# Design review: an antibody Fv against ribosomal protein S9

The target was ribosomal protein S9 from Ochrophyta.

Target sequence: MIENNINLFTGIGKRKTSVAKVFLKEGSGILTVNNKSFDDFFSGIKEEQEFIKSPFLLVDLSNQYNIDIKVKGGGISSQLDAIRLAIAKAVCMINSNYRQILNQKLMLRRDSRIKERRKYGLKKARKASQYSKR

Starting Fv, numbered sequentially along each chain: VH: EVQLQQSGAELVRPGALVKLSCKASGFSVRRHKIHWVKQRPEQGLEWIGWILRLVDYTIYDPRFRGKASITADTSSNTAYLQLSSLTSEDAAVYYCATVSPGVIGSIAYWGQGTTLTVSA VL: DIQMTQSPSSLFASLGGKVTITCKASQDIEKFLAWFQHKPGKGPRLLIHYASRLAPGIPSRFSGSGSGRDYSFSISNLEPEDIATYYCLQTSGDPTFGGGTKLEIK

The two are predicted to dock like this:
Amino acid sequence: MIENNINLFTGIGKRKTSVAKVFLKEGSGILTVNNKSFDDFFSGIKEEQEFIKSPFLLVDLSNQYNIDIKVKGGGISSQLDAIRLAIAKAVCMINSNYRQILNQKLMLRRDSRIKERRKYGLKKARKASQYSKR
Amino acid sequence: EVQLQQSGAELVRPGALVKLSCKASGFSVRRHKIHWVKQRPEQGLEWIGWILRLVDYTIYDPRFRGKASITADTSSNTAYLQLSSLTSEDAAVYYCATVSPGVIGSIAYWGQGTTLTVSA
Amino acid sequence: DIQMTQSPSSLFASLGGKVTITCKASQDIEKFLAWFQHKPGKGPRLLIHYASRLAPGIPSRFSGSGSGRDYSFSISNLEPEDIATYYCLQTSGDPTFGGGTKLEIK
Repeated sequence: MIENNINLFTGIGKRKTSVAKVFLKEGSGILTVNNKSFDDFFSGIKEEQEFIKSPFLLVDLSNQYNIDIKVKGGGISSQLDAIRLAIAKAVCMINSNYRQILNQKLMLRRDSRIKERRKYGLKKARKASQYSKR
Repeated sequence: EVQLQQSGAELVRPGALVKLSCKASGFSVRRHKIHWVKQRPEQGLEWIGWILRLVDYTIYDPRFRGKASITADTSSNTAYLQLSSLTSEDAAVYYCATVSPGVIGSIAYWGQGTTLTVSA
Repeated sequence: DIQMTQSPSSLFASLGGKVTITCKASQDIEKFLAWFQHKPGKGPRLLIHYASRLAPGIPSRFSGSGSGRDYSFSISNLEPEDIATYYCLQTSGDPTFGGGTKLEIK
């Protein structure tokens, strides 16, 4: 039998007018957005790539799945939120026990970002104003 | 190359507080969970908790709440385990650990361990 | 949380022989189970991940299998350096270790 994507995990996330669909397959952590690299699609906001991958970090799956993202509609901020949600939903398909963990931490992920969730782009990348460490 | 270098052995008094360190190289403690594990010969390995600084979240096994406090400093790339109100039950070897890219859903890289002795 | 019951707690075996250790989870852990070797004075060493996959650099005489709640780990062609304590670890939920198995070789 030719590989039929039995272990292809998917998720859909929506935020305002943004819709993201994510496809996960075992791999090395290669991430694409509409057939482009993250940096090519979302120029100047490299740090946001790590935040959208946070569902993998929360369950110790870093760099173990290739992430194919199809996103449309809305602006950059709503697209990133839609992508993060889509990734979280797809990760829940990998292991049903992850749903409990990710549901609570998805709210915390949003709260963790409220310290200075600002416009995306160069300002965030330069970290011109940092919080004190605790 | 991924490495976790833990602080040296500690000898402390009952009731005191101790802070153990785990310095990472080859990766960022901000973007990776750092787990802490307690090892006693008769009790085996016990998971204490983990921290993920990217989202400022820590979680503990219920048996260690009120005993352990896990923090991390991204500027020094170091994680810490603080243990309070020390008793003889806290005498153990403590490990920090993290995941590996070639491993699915498991801890692969371990520090060398820090021995904690609690004197009477 | 997910409890792991590891058996046996200790084993005696002969060089060149084979041993099998089991872990049973209190609920389905969907193959998110690892096996570790632990020797005094050293950090634990990952042997098997995802129930059956060898970790990098681990010889094929180590093997793992299982699904759902029931998992097995075997060492064949036992060597003197295999004297250690072995642990399973589930990571489907918040991590929990099995109670360990002390292996002695005669």

All structures and binding effects described here were predicted by computation, and none was measured.

## The VH loops and CDR-L3

The first mutant was VH Y57->D + VL S92->N. VH Y57, in CDR-H2, had rested against target K105, while VL S92, in CDR-L3, had hydrogen-bonded to target N95 and N97. Relative to the starting design, the pair greatly reduced predicted binding and was dropped. The complex could not be modelled reliably. Losing the aromatic surface or disturbing the serine's hydrogen bonds could have been responsible, but the two effects could not be separated.

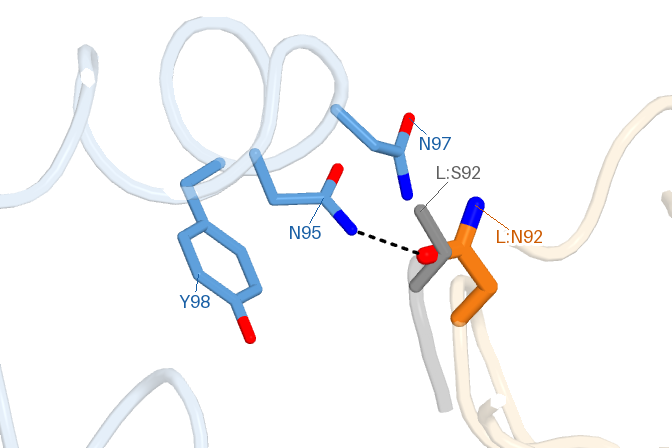
VL S92->N beside target N95, N97 and Y98, with the old side chain in gray, the new one in orange and target residues in blue. The close-ups each come from a single predicted structure, whose polar contacts are dashed; the text goes by what most predictions agree on, which may be fewer bonds.

Next came VH K33->W + VH V103->Y. VH K33, in CDR-H1, had formed a salt bridge with target D60 and a hydrogen bond to the backbone of target L58. In CDR-H3, the backbone of VH V103 had bonded to target Q64. Swapping in the two aromatics left a weaker predicted binder, and the starting sequence remained the working design. No dependable pose emerged. Tryptophan cannot replace lysine's charge, which offered a plausible explanation, although the tyrosine may have contributed.

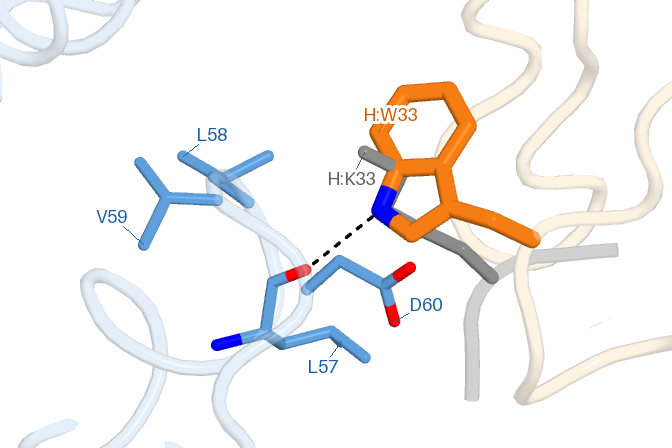
VH K33->W with target L57, L58, V59 and D60.

VH V103->T changed only the residue whose backbone bonded to target Q64, giving it a polar side chain of similar shape. This mutant and the working design were predicted to bind about equally, so valine stayed. The threonine only grazed target Q64, but the backbone of VH P101 gained a hydrogen bond to that residue. The loop appeared to have traded one backbone contact for another.

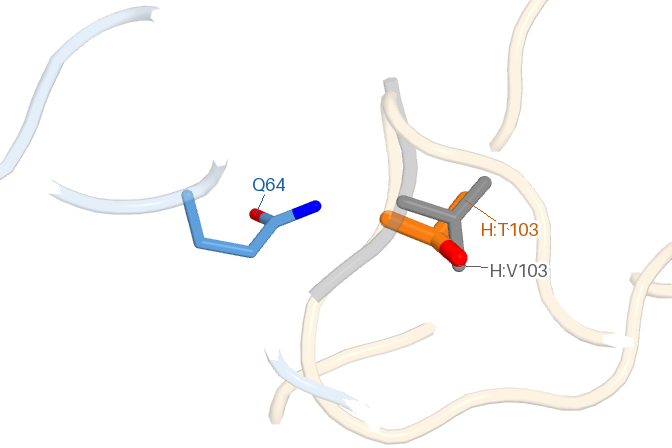
VH V103->T next to target Q64.

In VH L54->I + VH S106->A, the CDR-H2 leucine had lain against target E50 and F51, while the CDR-H3 serine had no consistent partner on the target. Predicted affinity came out essentially flat, and neither substitution was kept. VH I54 touched target E50 and L57, and VH A106 remained unengaged. Exchanging one hydrophobic neighbor for another probably left the packing about as useful as before.

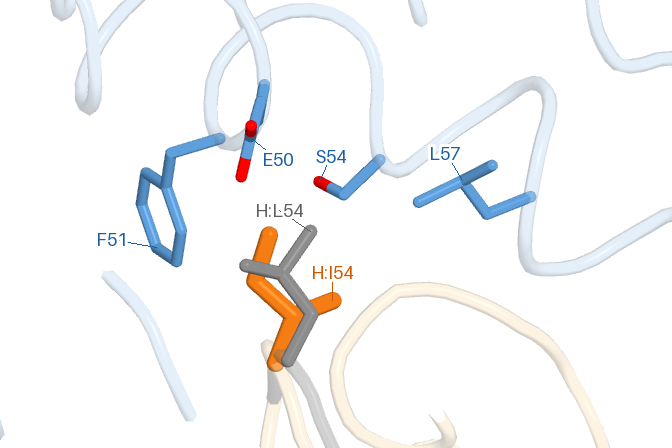
VH L54->I among target E50, F51, S54 and L57.

VH R53->I replaced a CDR-H2 arginine that had made no lasting contact with the target. The substitution was roughly binding-neutral in the model and was not adopted. Isoleucine found no partner either, suggesting that this position contributed little directly, even though both of its neighbors in the loop touched the target.

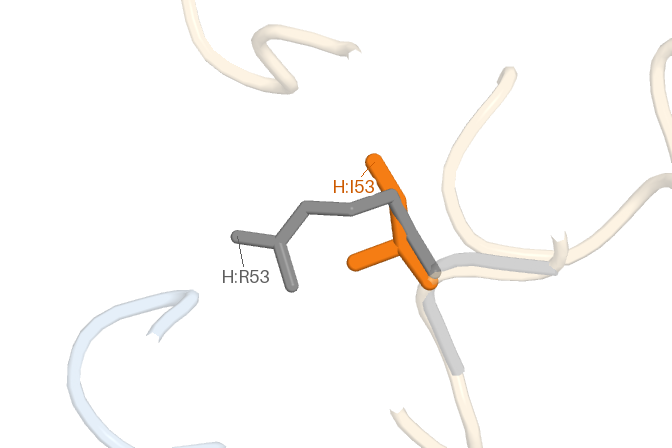
VH R53->I, with the old binder laid onto the new pose and no target residue near enough to be drawn.

## Around target D60, E50 and Q64

VH G105->R + VL S92->K introduced two long, positive side chains. The CDR-H3 glycine had lightly brushed target D60, L61 and Q64, and the serine had hydrogen-bonded to target N95 and N97. The effect on computed binding was a large reduction, and the working design stood. No trustworthy pose was available to show why. Crowding was plausible at either site, since both had held very small residues close to the target.

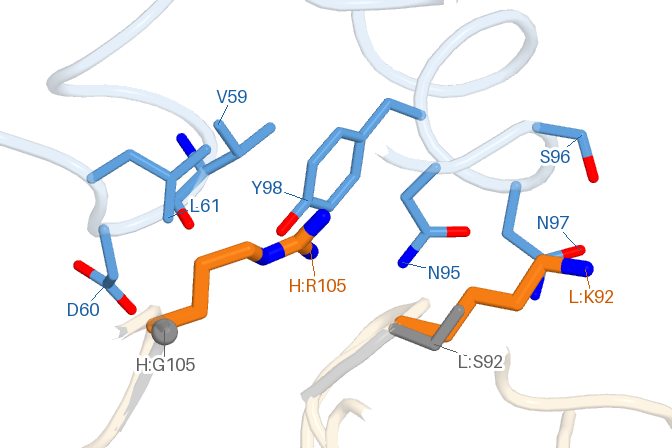
VL S92->K + VH G105->R laid onto the earlier design's pose, near target D60, L61, N95 and N97.

VL T91->N altered a CDR-L3 threonine that had made only glancing contact with target Y98. Putting in asparagine produced a stronger predicted binder, which became the working design. VL N91 hydrogen-bonded to target D60, the pose shifted, and VL S92 ceased to pack against target N97. The amide reaches farther than threonine's hydroxyl, and the likely benefit was another hydrogen bond to a carboxylate already engaged by VH K33 and VH H35.

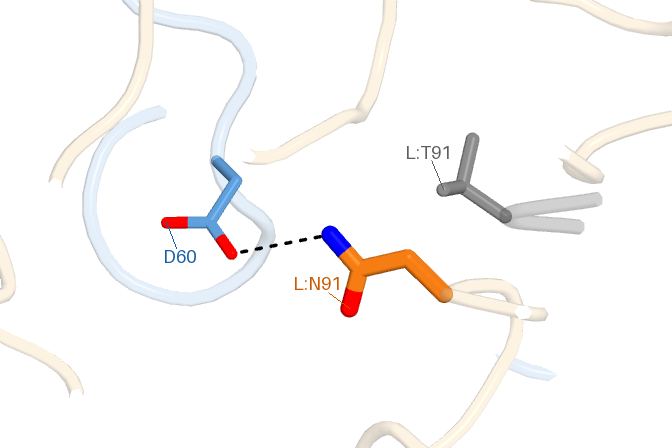
VL T91->N beside target D60.

VH R31->E + VH R53->K combined a charge reversal in CDR-H1 with a conservative change in CDR-H2. VH R31 had packed against target E50 and formed a salt bridge with it, whereas VH R53 had no regular contact. Set against the working design, the mutant was expected to bind about the same, and it was not carried forward. VH E31 still touched target E50, now placing like charges together, and VH K53 stayed unengaged. The salt bridge from VH R30 to target E50 also disappeared, as did a contact between VH I59 and target K105. These losses did not explain the neutral result, though exposed salt bridges may be worth little when water competes for the charges.

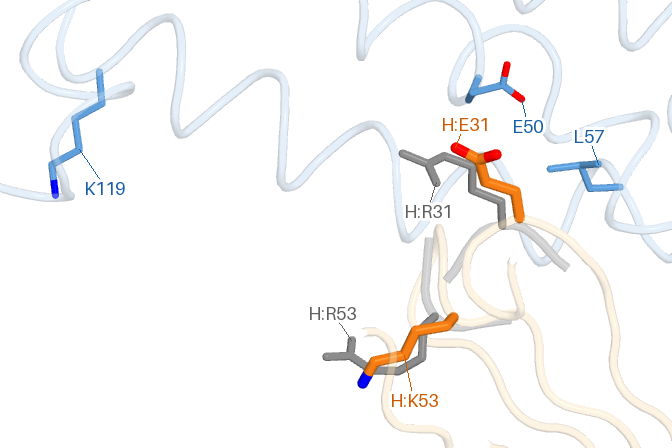
VH R31->E + VH R53->K with target E50, L57 and K119.

VH I104->L moved the branch point of a CDR-H3 side chain that, in the current pose, only skimmed target E26, L61 and Q64. Predicted affinity went up, and the leucine joined VL N91 in the working design. VH L104 settled against target Q64 and Y65, while VH W50 lost its contact with target K105. Because the two isomers share size and hydrophobic character, a better match of shape was the likely reason.

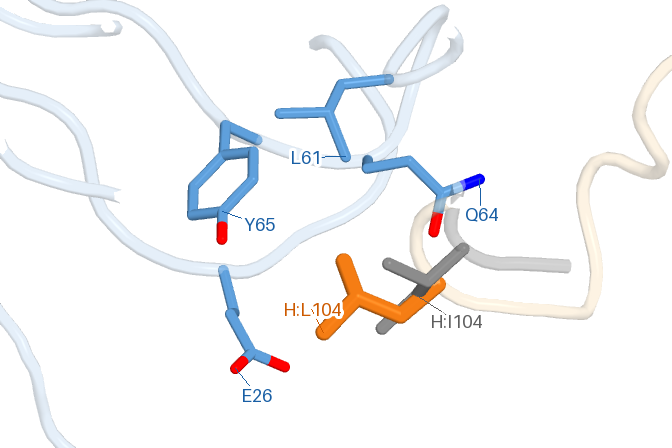
VH I104->L among target E26, L61, Q64 and Y65.

VH K33->F replaced, on its own, the lysine that paired with target D60 and bonded to the backbone of target L58. It was a large loss for predicted binding and was discarded. The mutant had no reliable bound arrangement. A phenyl ring offers neither a positive charge nor a hydrogen-bond donor, so the result suggested that hydrophobic bulk could not stand in for those interactions.

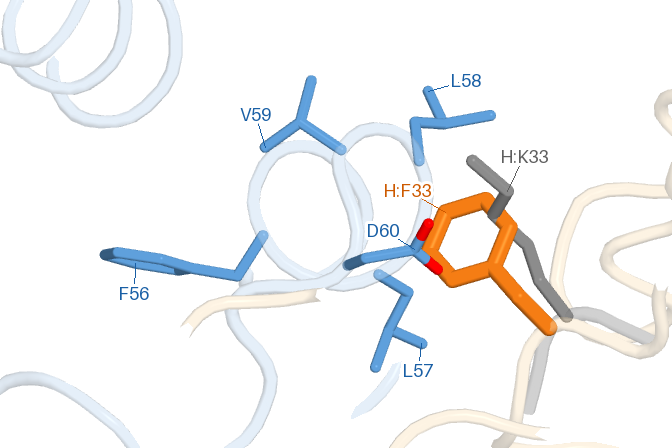
VH K33->F laid onto the earlier design's pose, with target residues F56 through D60.

## CDR-L1 and the patch around target N95

VL F32->Y added a hydroxyl to the CDR-L1 ring that lay against target I94, N95 and Y98. Relative to the working design, this sharply reduced modelled binding, so phenylalanine stayed. Tyrosine still met target N95 and Y98 but no longer I94. Elsewhere, hydrogen bonds from VH H35 to target D60 and from VH V103 to target Q64 were lost, along with the packing of VH L104 on target Y65. A new backbone bond between VH G105 and target D60 did not compensate. The hydroxyl probably fitted poorly enough to unsettle the neighboring VH contacts.

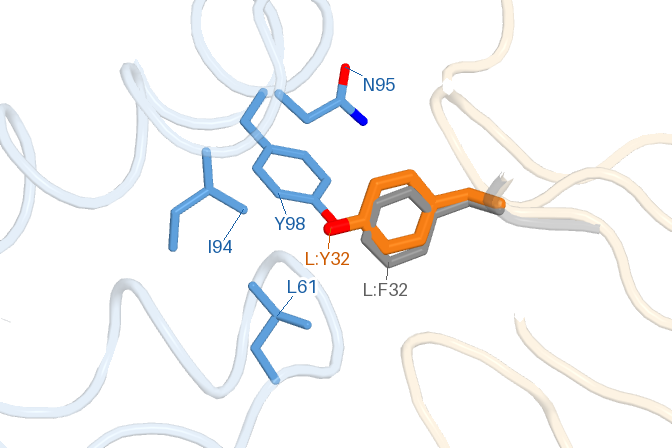
VL F32->Y with target L61, I94, N95 and Y98, the old binder laid onto the new pose.

VL F32->N put a small amide in place of the same ring on target I94, N95 and Y98. The swap left a much weaker predicted binder and was also dropped. Asparagine scarcely reached target N95 and Y98, the pose moved, and the same three VH contacts disappeared. Together, the two mutants suggested that this site favored both the size and the nonpolar character of phenylalanine.

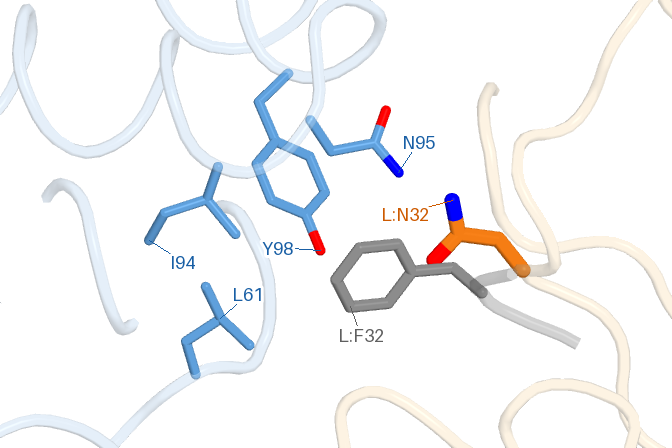
VL F32->N facing target L61, I94, N95 and Y98.

VL E30->K reversed the charge of a CDR-L1 residue that had leaned on target N95 and hydrogen-bonded to the backbone and side chain of target S96. Mutant and working design were computed to bind about equally, and glutamate was retained. Lysine kept only the contact with target N95. VH W50 gained packing on target I101 and VL F32 on target L61, while VH L104 lost target Y65. Either the hydrogen bonds mattered little or the new packing offset the losses.

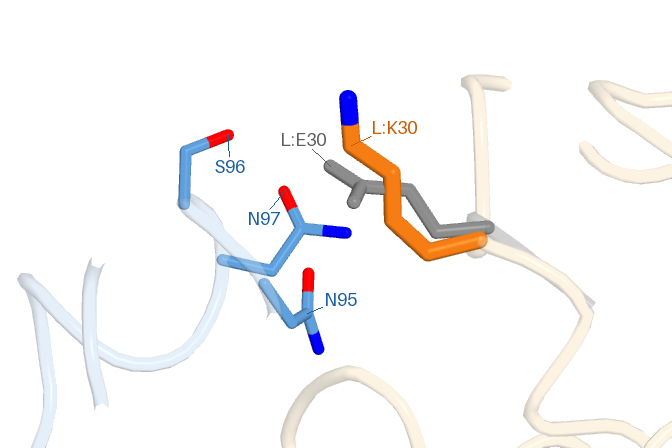
VL E30->K beside target N95, S96 and N97, the old binder laid onto the new pose.

## The surface around target L58 and the VL flank

In VH K33->R + VH Y57->A, the lysine had engaged target L58 and D60, and the tyrosine had rested on target K105. Predicted affinity rose, and both substitutions entered the working design. VH R33 preserved the salt bridge and the backbone hydrogen bond while adding contact with target V59. VH A57 still touched target K105, and new packing appeared between VH V55 and target L58 and between VH I59 and target I101. Arginine may have supplied the same charge over a broader surface, or alanine may have let CDR-H2 settle closer. Neither was tested alone, so the credit belonged to the pair.

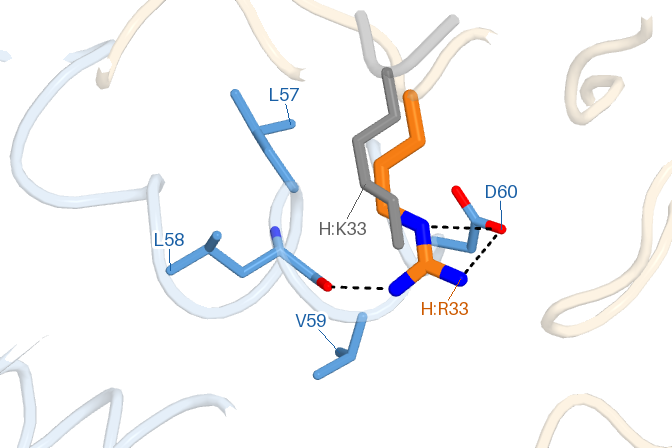
VH K33->R with target L57, L58, V59 and D60.

VH L52->F enlarged a CDR-H2 side chain that sat against target L57 and L58. This was a loss for modelled binding, and leucine was kept. The ring touched the same two residues, but VH L54 moved from target F51 to target S54, and VH V55 lost target L58. The extra bulk seemed to displace its neighbors without finding any new partner.

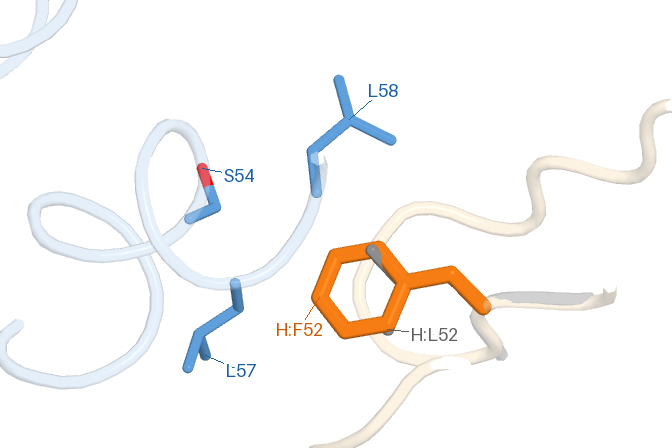
VH L52->F near target S54, L57 and L58, the old binder laid onto the new pose.

VH R33->Y + VL R53->K changed two salt-bridging arginines. VH R33 had paired with target D60 while contacting target L58 and V59, and VL R53, in CDR-L2, had paired with target E26. The combination cut predicted binding steeply and was set aside. No credible pose was obtained. The earlier phenylalanine mutant made the aromatic at VH position 33 the likelier cause, but a cost from VL K53 could not be excluded.

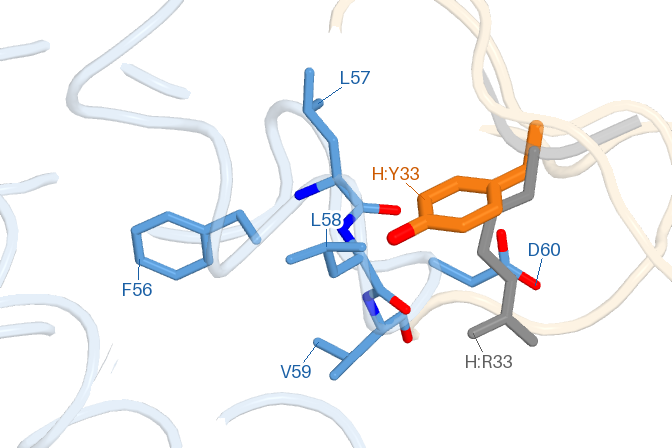
VH R33->Y laid onto the earlier design's pose, with target residues F56 through D60.

VL I29->L reshaped a CDR-L1 residue that had only brushed target N97. With leucine swapped in, the Fv was predicted to be about as good a binder, and the working design did not change. VL L29 made marginal contact with target N95 and N97, probably too little for the choice of isomer to matter.

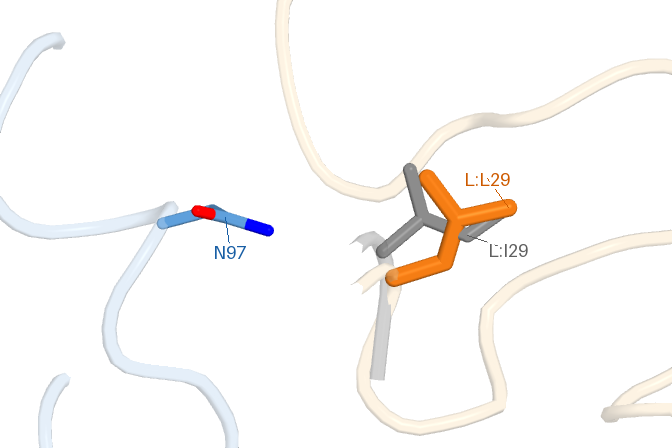
VL I29->L next to target N97.

## The interface as a whole

The best design carried VH K33->R + VH Y57->A + VH I104->L + VL T91->N. It was predicted to bind far better than the starting Fv, and its interface was modelled with confidence.

Final sequence: VH: EVQLQQSGAELVRPGALVKLSCKASGFSVRRHRIHWVKQRPEQGLEWIGWILRLVDATIYDPRFRGKASITADTSSNTAYLQLSSLTSEDAAVYYCATVSPGVLGSIAYWGQGTTLTVSA VL: DIQMTQSPSSLFASLGGKVTITCKASQDIEKFLAWFQHKPGKGPRLLIHYASRLAPGIPSRFSGSGSGRDYSFSISNLEPEDIATYYCLQNSGDPTFGGGTKLEIK

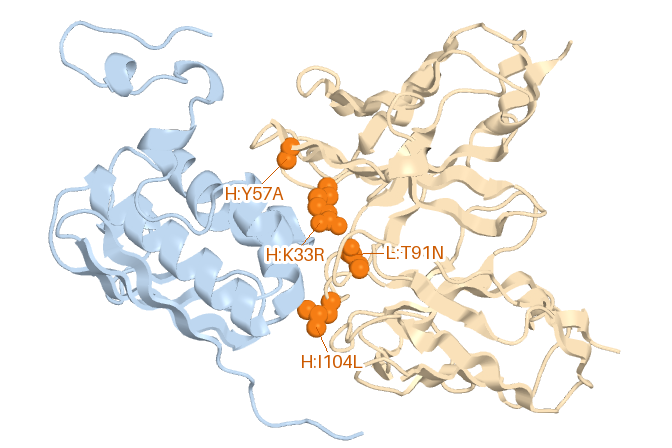
The whole final complex, with the target in pale blue, the binder in pale orange and side chains that differ from the start as orange spheres.

The predictions favored surrounding target D60 with a positive charge and hydrogen-bond donors, supplied by VH R33, VH H35 and VL N91. Around that polar center they favored closely fitted nonpolar side chains: VL F32 against target I94, N95 and Y98, VH L52 against target L57 and L58, and VH L104 against target Q64 and Y65. Alanine sufficed at VH position 57, at least alongside VH R33. Charge appeared less important at VH positions 31 and 53 and VL position 30.

The predictions argued against aromatics at VH position 33, tyrosine or asparagine at VL position 32, and phenylalanine at VH position 52. Larger residues at VL S92 or VH G105, and aspartate at VH position 57, also warranted caution, although each was seen only in a double mutant.